A nanobody substitution series against ribosomal protein uL24

The target is bacterial uL24, a protein of the large ribosomal subunit. Its site is a surface of strands and adjoining loops, where hydrophobic side chains lie among glycines, threonines and basic residues.

Target sequence: MKLKKGDTVIVIAGKDKGKTGEITQVSPKSNKVKVAGVNTAKRHTAARGQTANTGGIIDKDMPVDASNVMLVHKGKPTRVGYKIKADGTKVRVAKSTGDEI

Starting nanobody (VHH) sequence: QVQLQESGGGLVQAGGSLRLSCAASGRTSGIFLTGWYRQAPGKEREFVATIDKNDVTQYADSVKGRFTISRDNAKNTVYLQMNSLKPEDTAVYYCAAFELLGRYYYSDEGLYEMYWGQGTQVTVSS

In silico complex, binder last:
């Protein structure tokens, strides 16, 4: 997967279109990512242990399809490519500029 | 087409403040990101700040804590409040807006169109 935890992305499709956020989790097998504040759903929490409450409602960021987000590099949305450097290392590049990410 | 008009630039003493405005007109409904960039003489244009449709902001490290980007949707206007200005902040400041074109467009620039304003000069004297 070209996207990594810590990347800033913008949502380009779906209900959260136009929202930006940081990737908090990547799931390469399902081609999904979690983005802070994106695809938020309310969840009932179960009571546990010491608190003895009956649960509550929390906001939880649910995974979104990685194809629905685009990396934001230096304030500009861009597609991500790869480049092999002279020393053999593979690095990500911003396709719009060719700059190493 | 989207047109962007910057205003609010000028000459200010170090430590002072300025507020830049970027008024957008035309077909603005597809704009998903708006921001400020600056270009000092002899340097490349650099990112300053962006704001998305939900008021989520990003800043260049060099301006964090001193600059604040905000939006007034009723006026279709984005602002850059610049405090604690330094001589190295001297530059032409450009507003930019990003319009999403389509999910399946194949050019490297083809998922969005970028619009630029004409620029406004900010000069910070020591």
């Amino acid at each position: 997967m070209k996207l990594k935890k810590g990347d800033t992305v913008i949502v380009i499709a779906g209900k959260d279109k136009g929202k930006t956020g940081e990737i908090t989790q990547v799931s390469p097998k399902s081609n999904k990512v979690k983005v802070a504040g994106v695809n938020t759903a309310k969840r009932h929490t179960a009571a546990r242990g010491q608190t003895a409450n009956t649960g509550g409602i929390i906001d939880k960021d649910m995974p979104v399809d990685a194809s629905n987000v685009m990396l934001v590099h230096k304030g500009k949305p861009t597609r991500v490519g790869y480049k092999i450097k002279a020393d053999g290392t593979k690095v990500r590049v911003a396709k719009s500029t060719g700059d190493e990410i | 087409q989207v047109q962007l008009q910057e205003s609010g630039g000028g000459l200010v003493q170090a430590g002072g403040s300025l507020r830049l405005s970027c008024a957008a007109s035309g077909r603005t409904s597809g704009i998903f990101l708006t921001g400020w960039y600056r270009q000092a003489p002899g340097k490349e244009r650099e990112f300053v700040a962006t704001i998305d449709k939900n008021d989520v902001t990003q800043y260049a490290d060099s301006v964090k804590g001193r600059f604040t980007i905000s939006r007034d949707n009723a006026k279709n206007t984005v602002y850059l409040q610049m405090n604690s200005l330094k001589p190295e902040d001297t530059a032409v400041y450009y507003c930019a807006a990003f319009e999403l074109l389509g999910r399946y467009y194949y050019s490297d620039e083809g998922l969005y169109e970028m619009y630029w304003g004409q620029g406004t000069q900010v000069t910070v004297s020591s």

Numbering runs sequentially along each chain and follows no antibody scheme. On the target, the site draws on one stretch from T8 to G21 and another from M70 to R79. Every structure and outcome described here is a model's prediction, and none comes from an experiment. Each step makes one substitution in the incumbent, the best design so far, and is judged against it. The starting nanobody is the first incumbent.

Step 1. Q58N, in CDR2, leaves predicted binding about the same. Glutamine only grazes target T8, and the shorter asparagine does likewise, so the length of this amide seems to matter little. A backbone hydrogen bond from binder Y105 to target R79 disappears at no evident cost. Q58 stays.

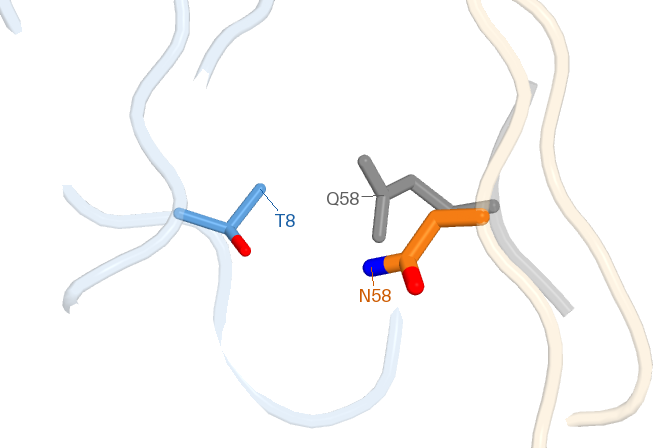
Q58N beside target T8, with the old side chain in gray, the new one in orange and the target in blue. Only one of the repeated predictions is pictured each time, with dashes for its possible hydrogen bonds; only those that persist from model to model count as bonds in the text.

Step 2. Y112L, in CDR3, is neither favored nor disfavored by the calculation. Tyrosine rests against target M70 and P77 and hydrogen-bonds to the P77 backbone, whereas leucine keeps only the P77 packing. Elsewhere, binder Y37 gains packing with target G75, binder W116 replaces M114 against target K76, and binder Y105 loses its bond to target R79. These gains and losses may offset each other. The substitution is not kept.

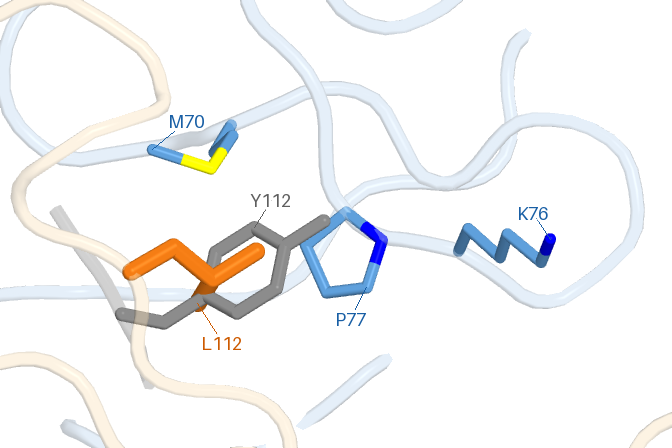
Y112L with target M70, K76 and P77.

Step 3. L100V, in CDR3, gives a poorer predicted binder. Leucine lies against target I12 and K17, but with valine the complex cannot be placed reliably, so the new contacts are unknown. A plausible reading is that the shorter, beta-branched side chain fails to reach the nonpolar surface offered by the isoleucine and the stem of the lysine. L100 is retained.

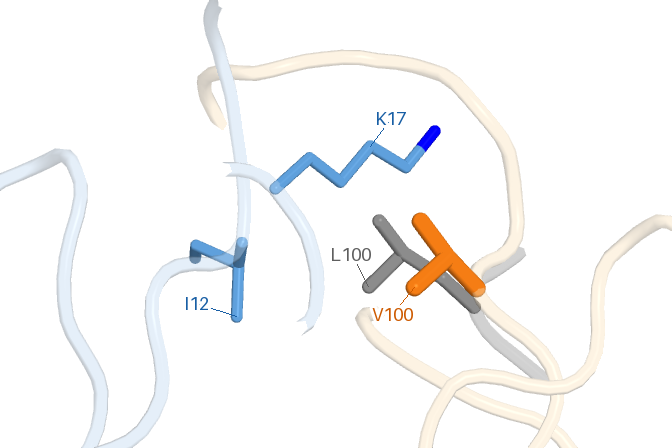
L100V near target I12 and K17.

Step 4. With Y112E, predicted binding is essentially unchanged. Glutamate makes only glancing contact with target M70 and P77, giving up the ring's packing and its hydrogen bond. A negative charge might find some compensation on this basic surface, but the contacts do not explain the tolerance. The starting design remains the incumbent.

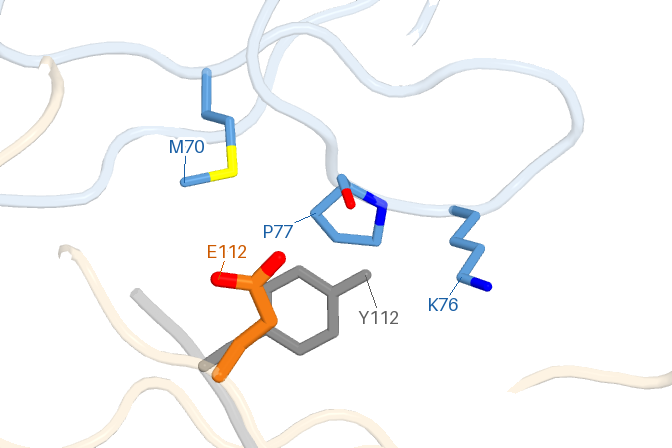
Y112E alongside target M70, K76 and P77.

Step 5. The F98L variant, altered in CDR3, is predicted to bind more tightly. Phenylalanine contacts target K76 and P77, while leucine contacts P77 alone, and the backbone bond from binder Y105 to target R79 is lost. Added contact therefore cannot account for the gain. The smaller aliphatic side chain may simply fit more comfortably against the proline. F98L is carried forward.

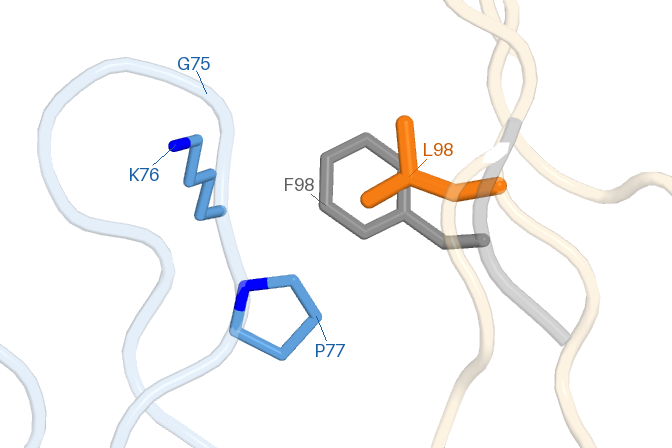
F98L with target G75, K76 and P77.

Step 6. Y112V makes predicted binding weaker. In the new incumbent, the tyrosine leans on target P77, and valine meets target M70 instead. Since leucine and glutamate are tolerated here while binder F98 is present, the loss could reflect either valine's short, branched shape or a greater need for tyrosine alongside L98. The incumbent keeps Y112.

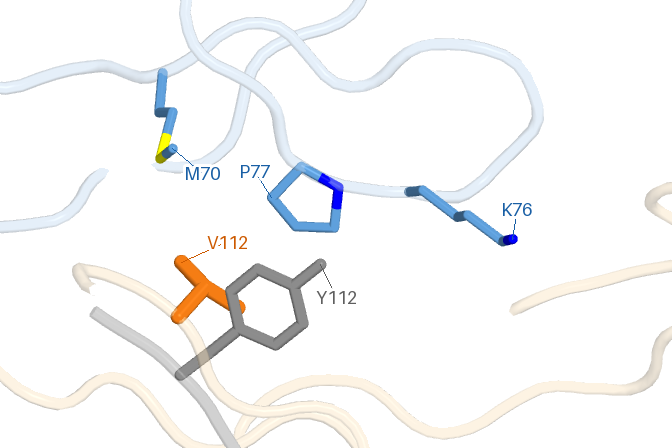
Y112V near target M70, K76 and P77.

Step 7. G102A, in CDR3, has no appreciable effect on predicted binding. Glycine brushes target I12 and K17, and alanine holds no lasting contact with the target. The loop apparently accommodates a methyl group, and the faint contacts it loses seem to contribute little. G102 stays.

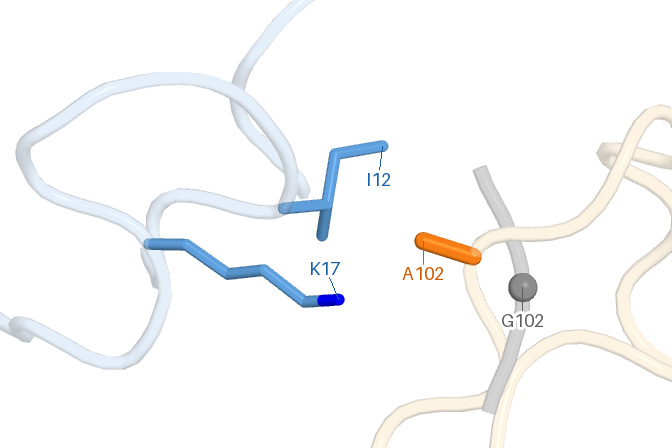
G102A with target I12 and K17.

Step 8. Y112L, now made with L98 in place, is strongly disfavored by the calculation. Tyrosine sits against target P77, while the leucine variant yields no dependable binding geometry. The same substitution is neutral in step 2, and F98L is the only sequence difference between the two backgrounds. Binder positions 98 and 112 both contact target P77, which suggests that this patch can spare either aromatic ring but not both. The incumbent is unchanged.

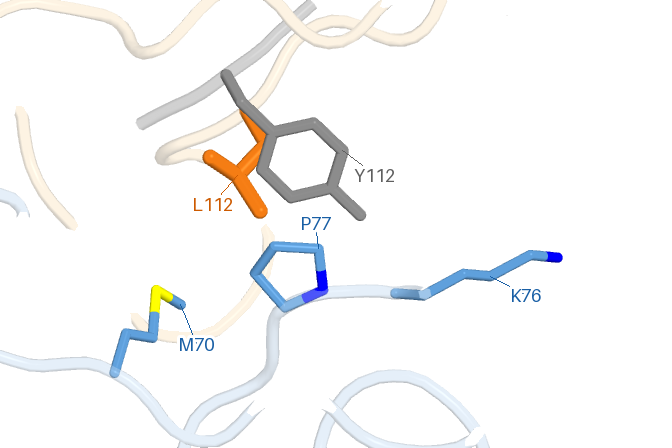
Y112L shown with target M70, K76 and P77.

Step 9. Y104F, in CDR3, gives a comparable predicted binder. Tyrosine has no persistent partner on the target, and phenylalanine just reaches target I12 and A13. Removing the hydroxyl makes the ring a closer chemical match for those nonpolar residues, but the contact is probably too light to matter. Y104 is retained.

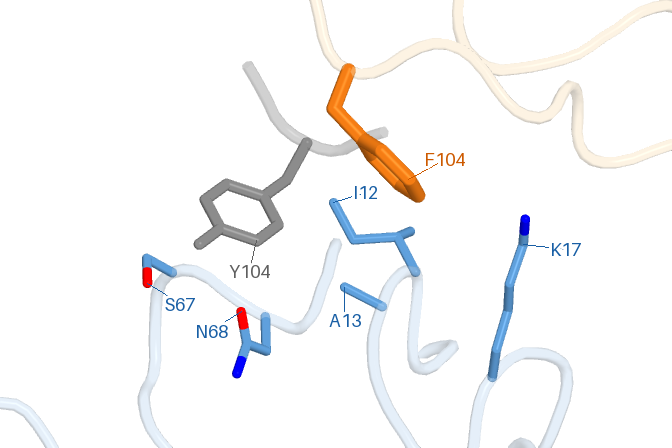
Y104F with target I12, A13, K17, S67 and N68.

Step 10. D52S, in CDR2, is favored by the calculation. Aspartate lies against target T20 and hydrogen-bonds to both its side chain and its backbone. Serine keeps only the packing here, but its neighbors engage: binder N54 contacts target K19 and bonds to the T20 backbone, and binder V56 settles against T20. The smaller residue seems to let more of the loop meet the target strand. D52S joins F98L in the incumbent.

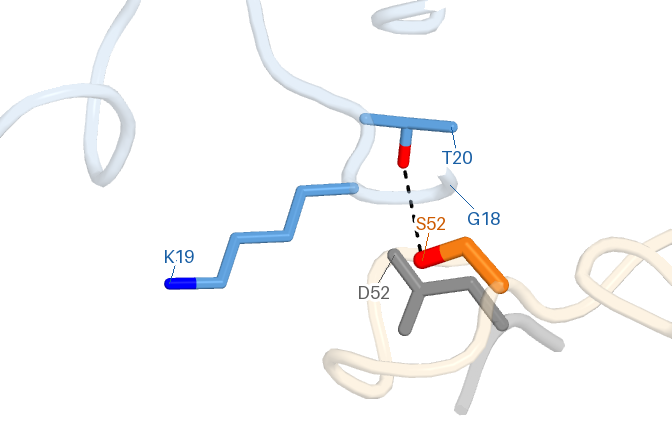
D52S beside target G18, K19 and T20.

Step 11. K53S, also in CDR2, leaves predicted binding level with the incumbent. Lysine hydrogen-bonds to the backbone of target K17 and rests on target G18, while serine bonds to the G18 backbone. One interaction with the target's main chain appears to stand in for another, with no clear need for the positive charge. K53 stays.

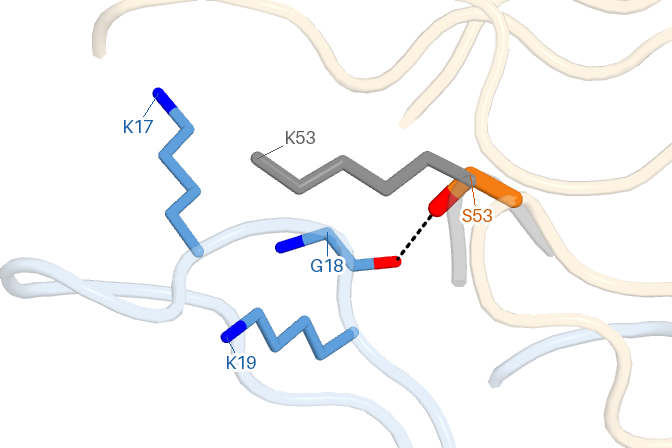
K53S beside target K17, G18 and K19.

Step 12. F32T, in CDR1, produces what is expected to be a stronger binder. In the incumbent, phenylalanine contacts target G18, and threonine does the same. The differences lie elsewhere: binder L33 and L100 both gain packing against target I10, while binder M114 leaves target K76. Removing the bulky ring may allow the leucines to close in on the hydrophobic isoleucine. The incumbent becomes F32T+D52S+F98L.

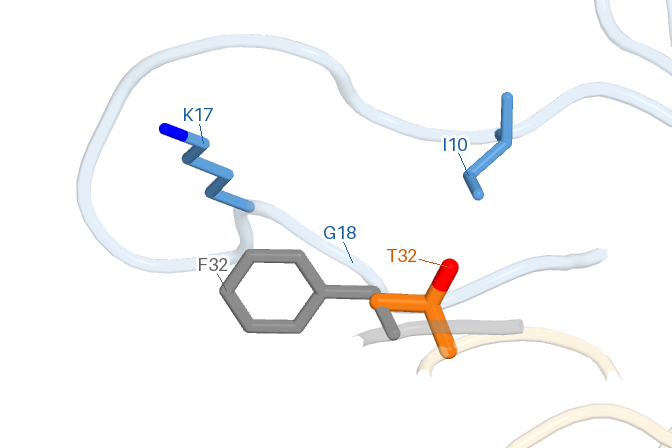
F32T with target I10, K17 and G18.

Step 13. R103T, in CDR3, makes little difference to predicted binding. Neither arginine nor threonine keeps a stable contact with the target. That probably explains why both side-chain length and a positive charge can be removed without consequence. The substitution is not carried forward.

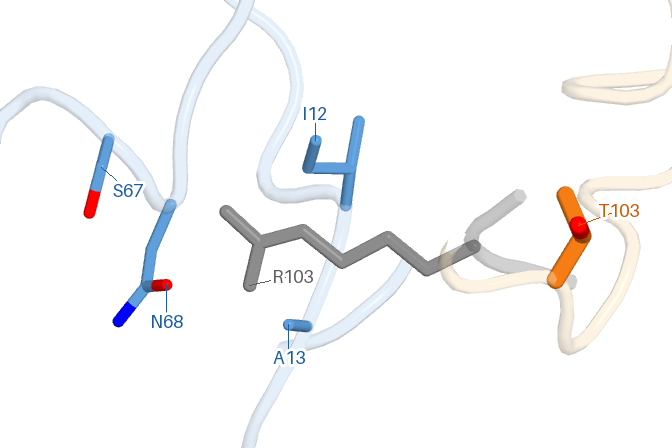
R103T with target I12, A13, S67 and N68.

Step 14. The S52N variant is predicted to bind far more weakly. In the current incumbent, serine contacts target T20 and hydrogen-bonds to it. Asparagine retains these interactions and adds a bond to the T20 backbone. However, binder N54 loses its own bond to that backbone and its contact with target K19, and binder V56 comes away from T20. This resembles the arrangement with the similarly sized aspartate, so size is a likelier cause than charge. S52 is retained.

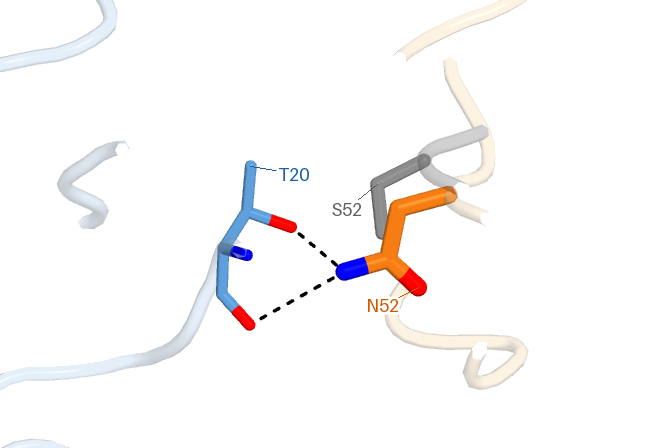
S52N beside target T20.

Step 15. With R103K, predicted binding holds steady. Lysine preserves the charge and, like arginine, finds no regular partner on the target. The backbone hydrogen bond from binder Y105 to target R79 returns without apparent benefit, in keeping with its harmless loss in earlier steps. The incumbent stands.

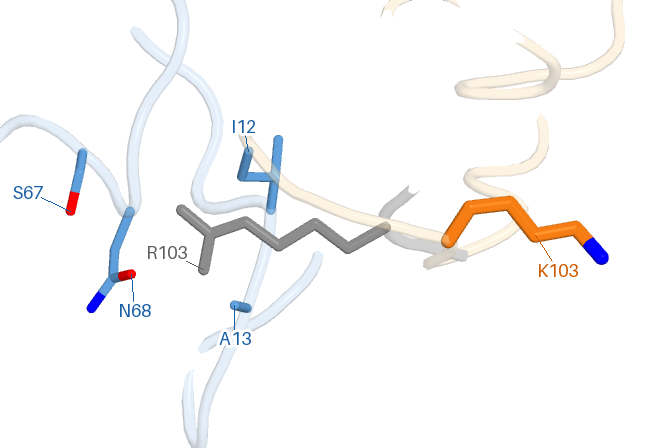
R103K shown with target I12, A13, S67 and N68.

Step 16. The calculation is about equally favorable to R103N and the incumbent. Asparagine, like the arginine it replaces, makes no sustained target contact. Basic, hydroxyl and amide side chains all behave alike here, as expected of a position that takes little part in the interface. R103 stays.

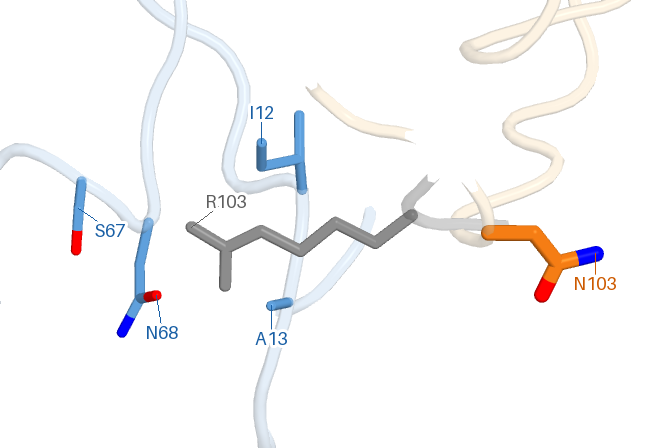
R103N and target residues I12, A13, S67 and N68.

Step 17. Y106D, in CDR3, is expected to bind about as well as the incumbent. Tyrosine has no consistent target contact, and aspartate only skims target R79. The charges are complementary, but no salt bridge appears, and so loose an approach probably offers little. Y106 is kept.

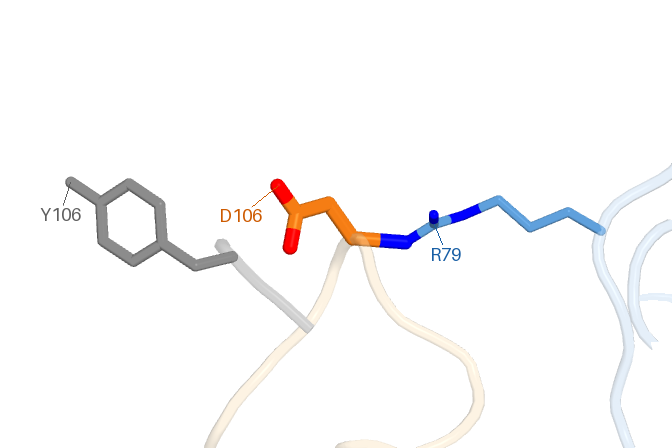
Y106D near target R79, with the old binder laid onto the new pose.

Step 18. D108T, in CDR3, brings no real change in predicted binding. Aspartate forms a salt bridge with target R79, whereas threonine lies against target M70. The new packing may make up for the lost charge pair, or the salt bridge may be worth little, as is common on solvent-exposed surfaces. D108 remains.

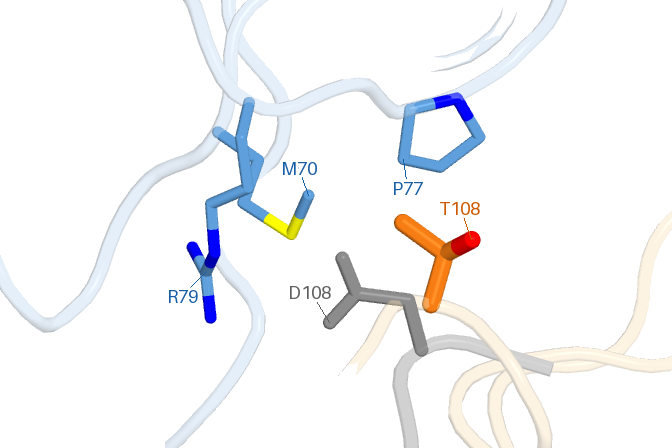
D108T with target M70, P77 and R79.

Step 19. T50R, in CDR2, gives a far poorer predicted binder. Threonine fits against target G75, and the arginine variant has no trustworthy pose from which to read contacts. Packing against glycine implies a close approach to the backbone, probably with little room for a long side chain. Repulsion from target K74 and K76 could add to the penalty. T50 stays.

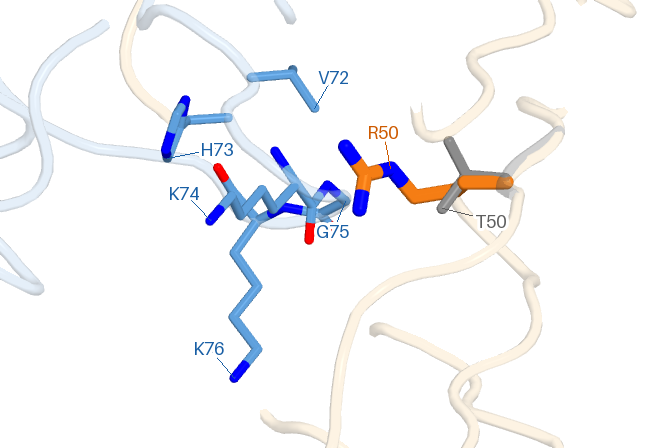
T50R laid onto the earlier design's pose, with target V72, H73, K74, G75 and K76.

The best design in the series is F32T+D52S+F98L, the incumbent since step 12. Its predicted binding is far stronger than that of the starting nanobody, and its interface is modelled with moderate confidence.

Final sequence: QVQLQESGGGLVQAGGSLRLSCAASGRTSGITLTGWYRQAPGKEREFVATISKNDVTQYADSVKGRFTISRDNAKNTVYLQMNSLKPEDTAVYYCAALELLGRYYYSDEGLYEMYWGQGTQVTVSS

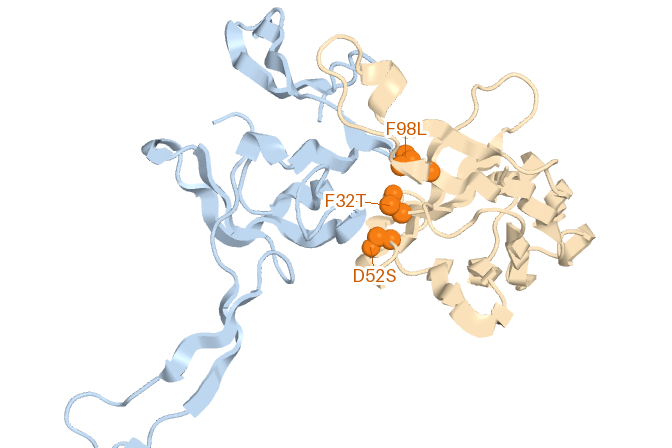
The whole final complex, with the target in pale blue, the binder in pale orange and the side chains of F32T+D52S+F98L as orange spheres.

Along target K17 to T20, the predictions favor compact polar residues at binder positions 32 and 52. Serine at 52 appears to leave room for binder N54 to hydrogen-bond to target T20 and for binder V56 to lie against it. Threonine at 32 is preferred to phenylalanine beside target G18. At binder position 53, either lysine or serine can bond to the target backbone.

On the nonpolar surface, the predictions favor hydrophobic side chains with enough reach. Binder L33 and L100 cover target I10, and L100 extends to target I12 and K17, where leucine is preferred to valine. Binder L111 meets target I12 and M70. At target P77, the favored pairing is binder L98 with Y112. Binder Y37, F47 and T50 line target K74 to K76, although the roles of L33, Y37, F47, N54, V56 and L111 rest on modelled contacts alone, since none is varied.

The calculation argues against aspartate or asparagine at binder position 52, arginine at 50, valine at 100, and leucine or valine at 112 once 98 is leucine. The substitutions tried at binder positions 58, 102, 103, 104, 106 and 108 make little difference, and neither does gaining or losing a polar link to target R79. Overall, the predictions favor side chains sized so that their neighbors can also reach the target, even at the cost of a direct contact of their own.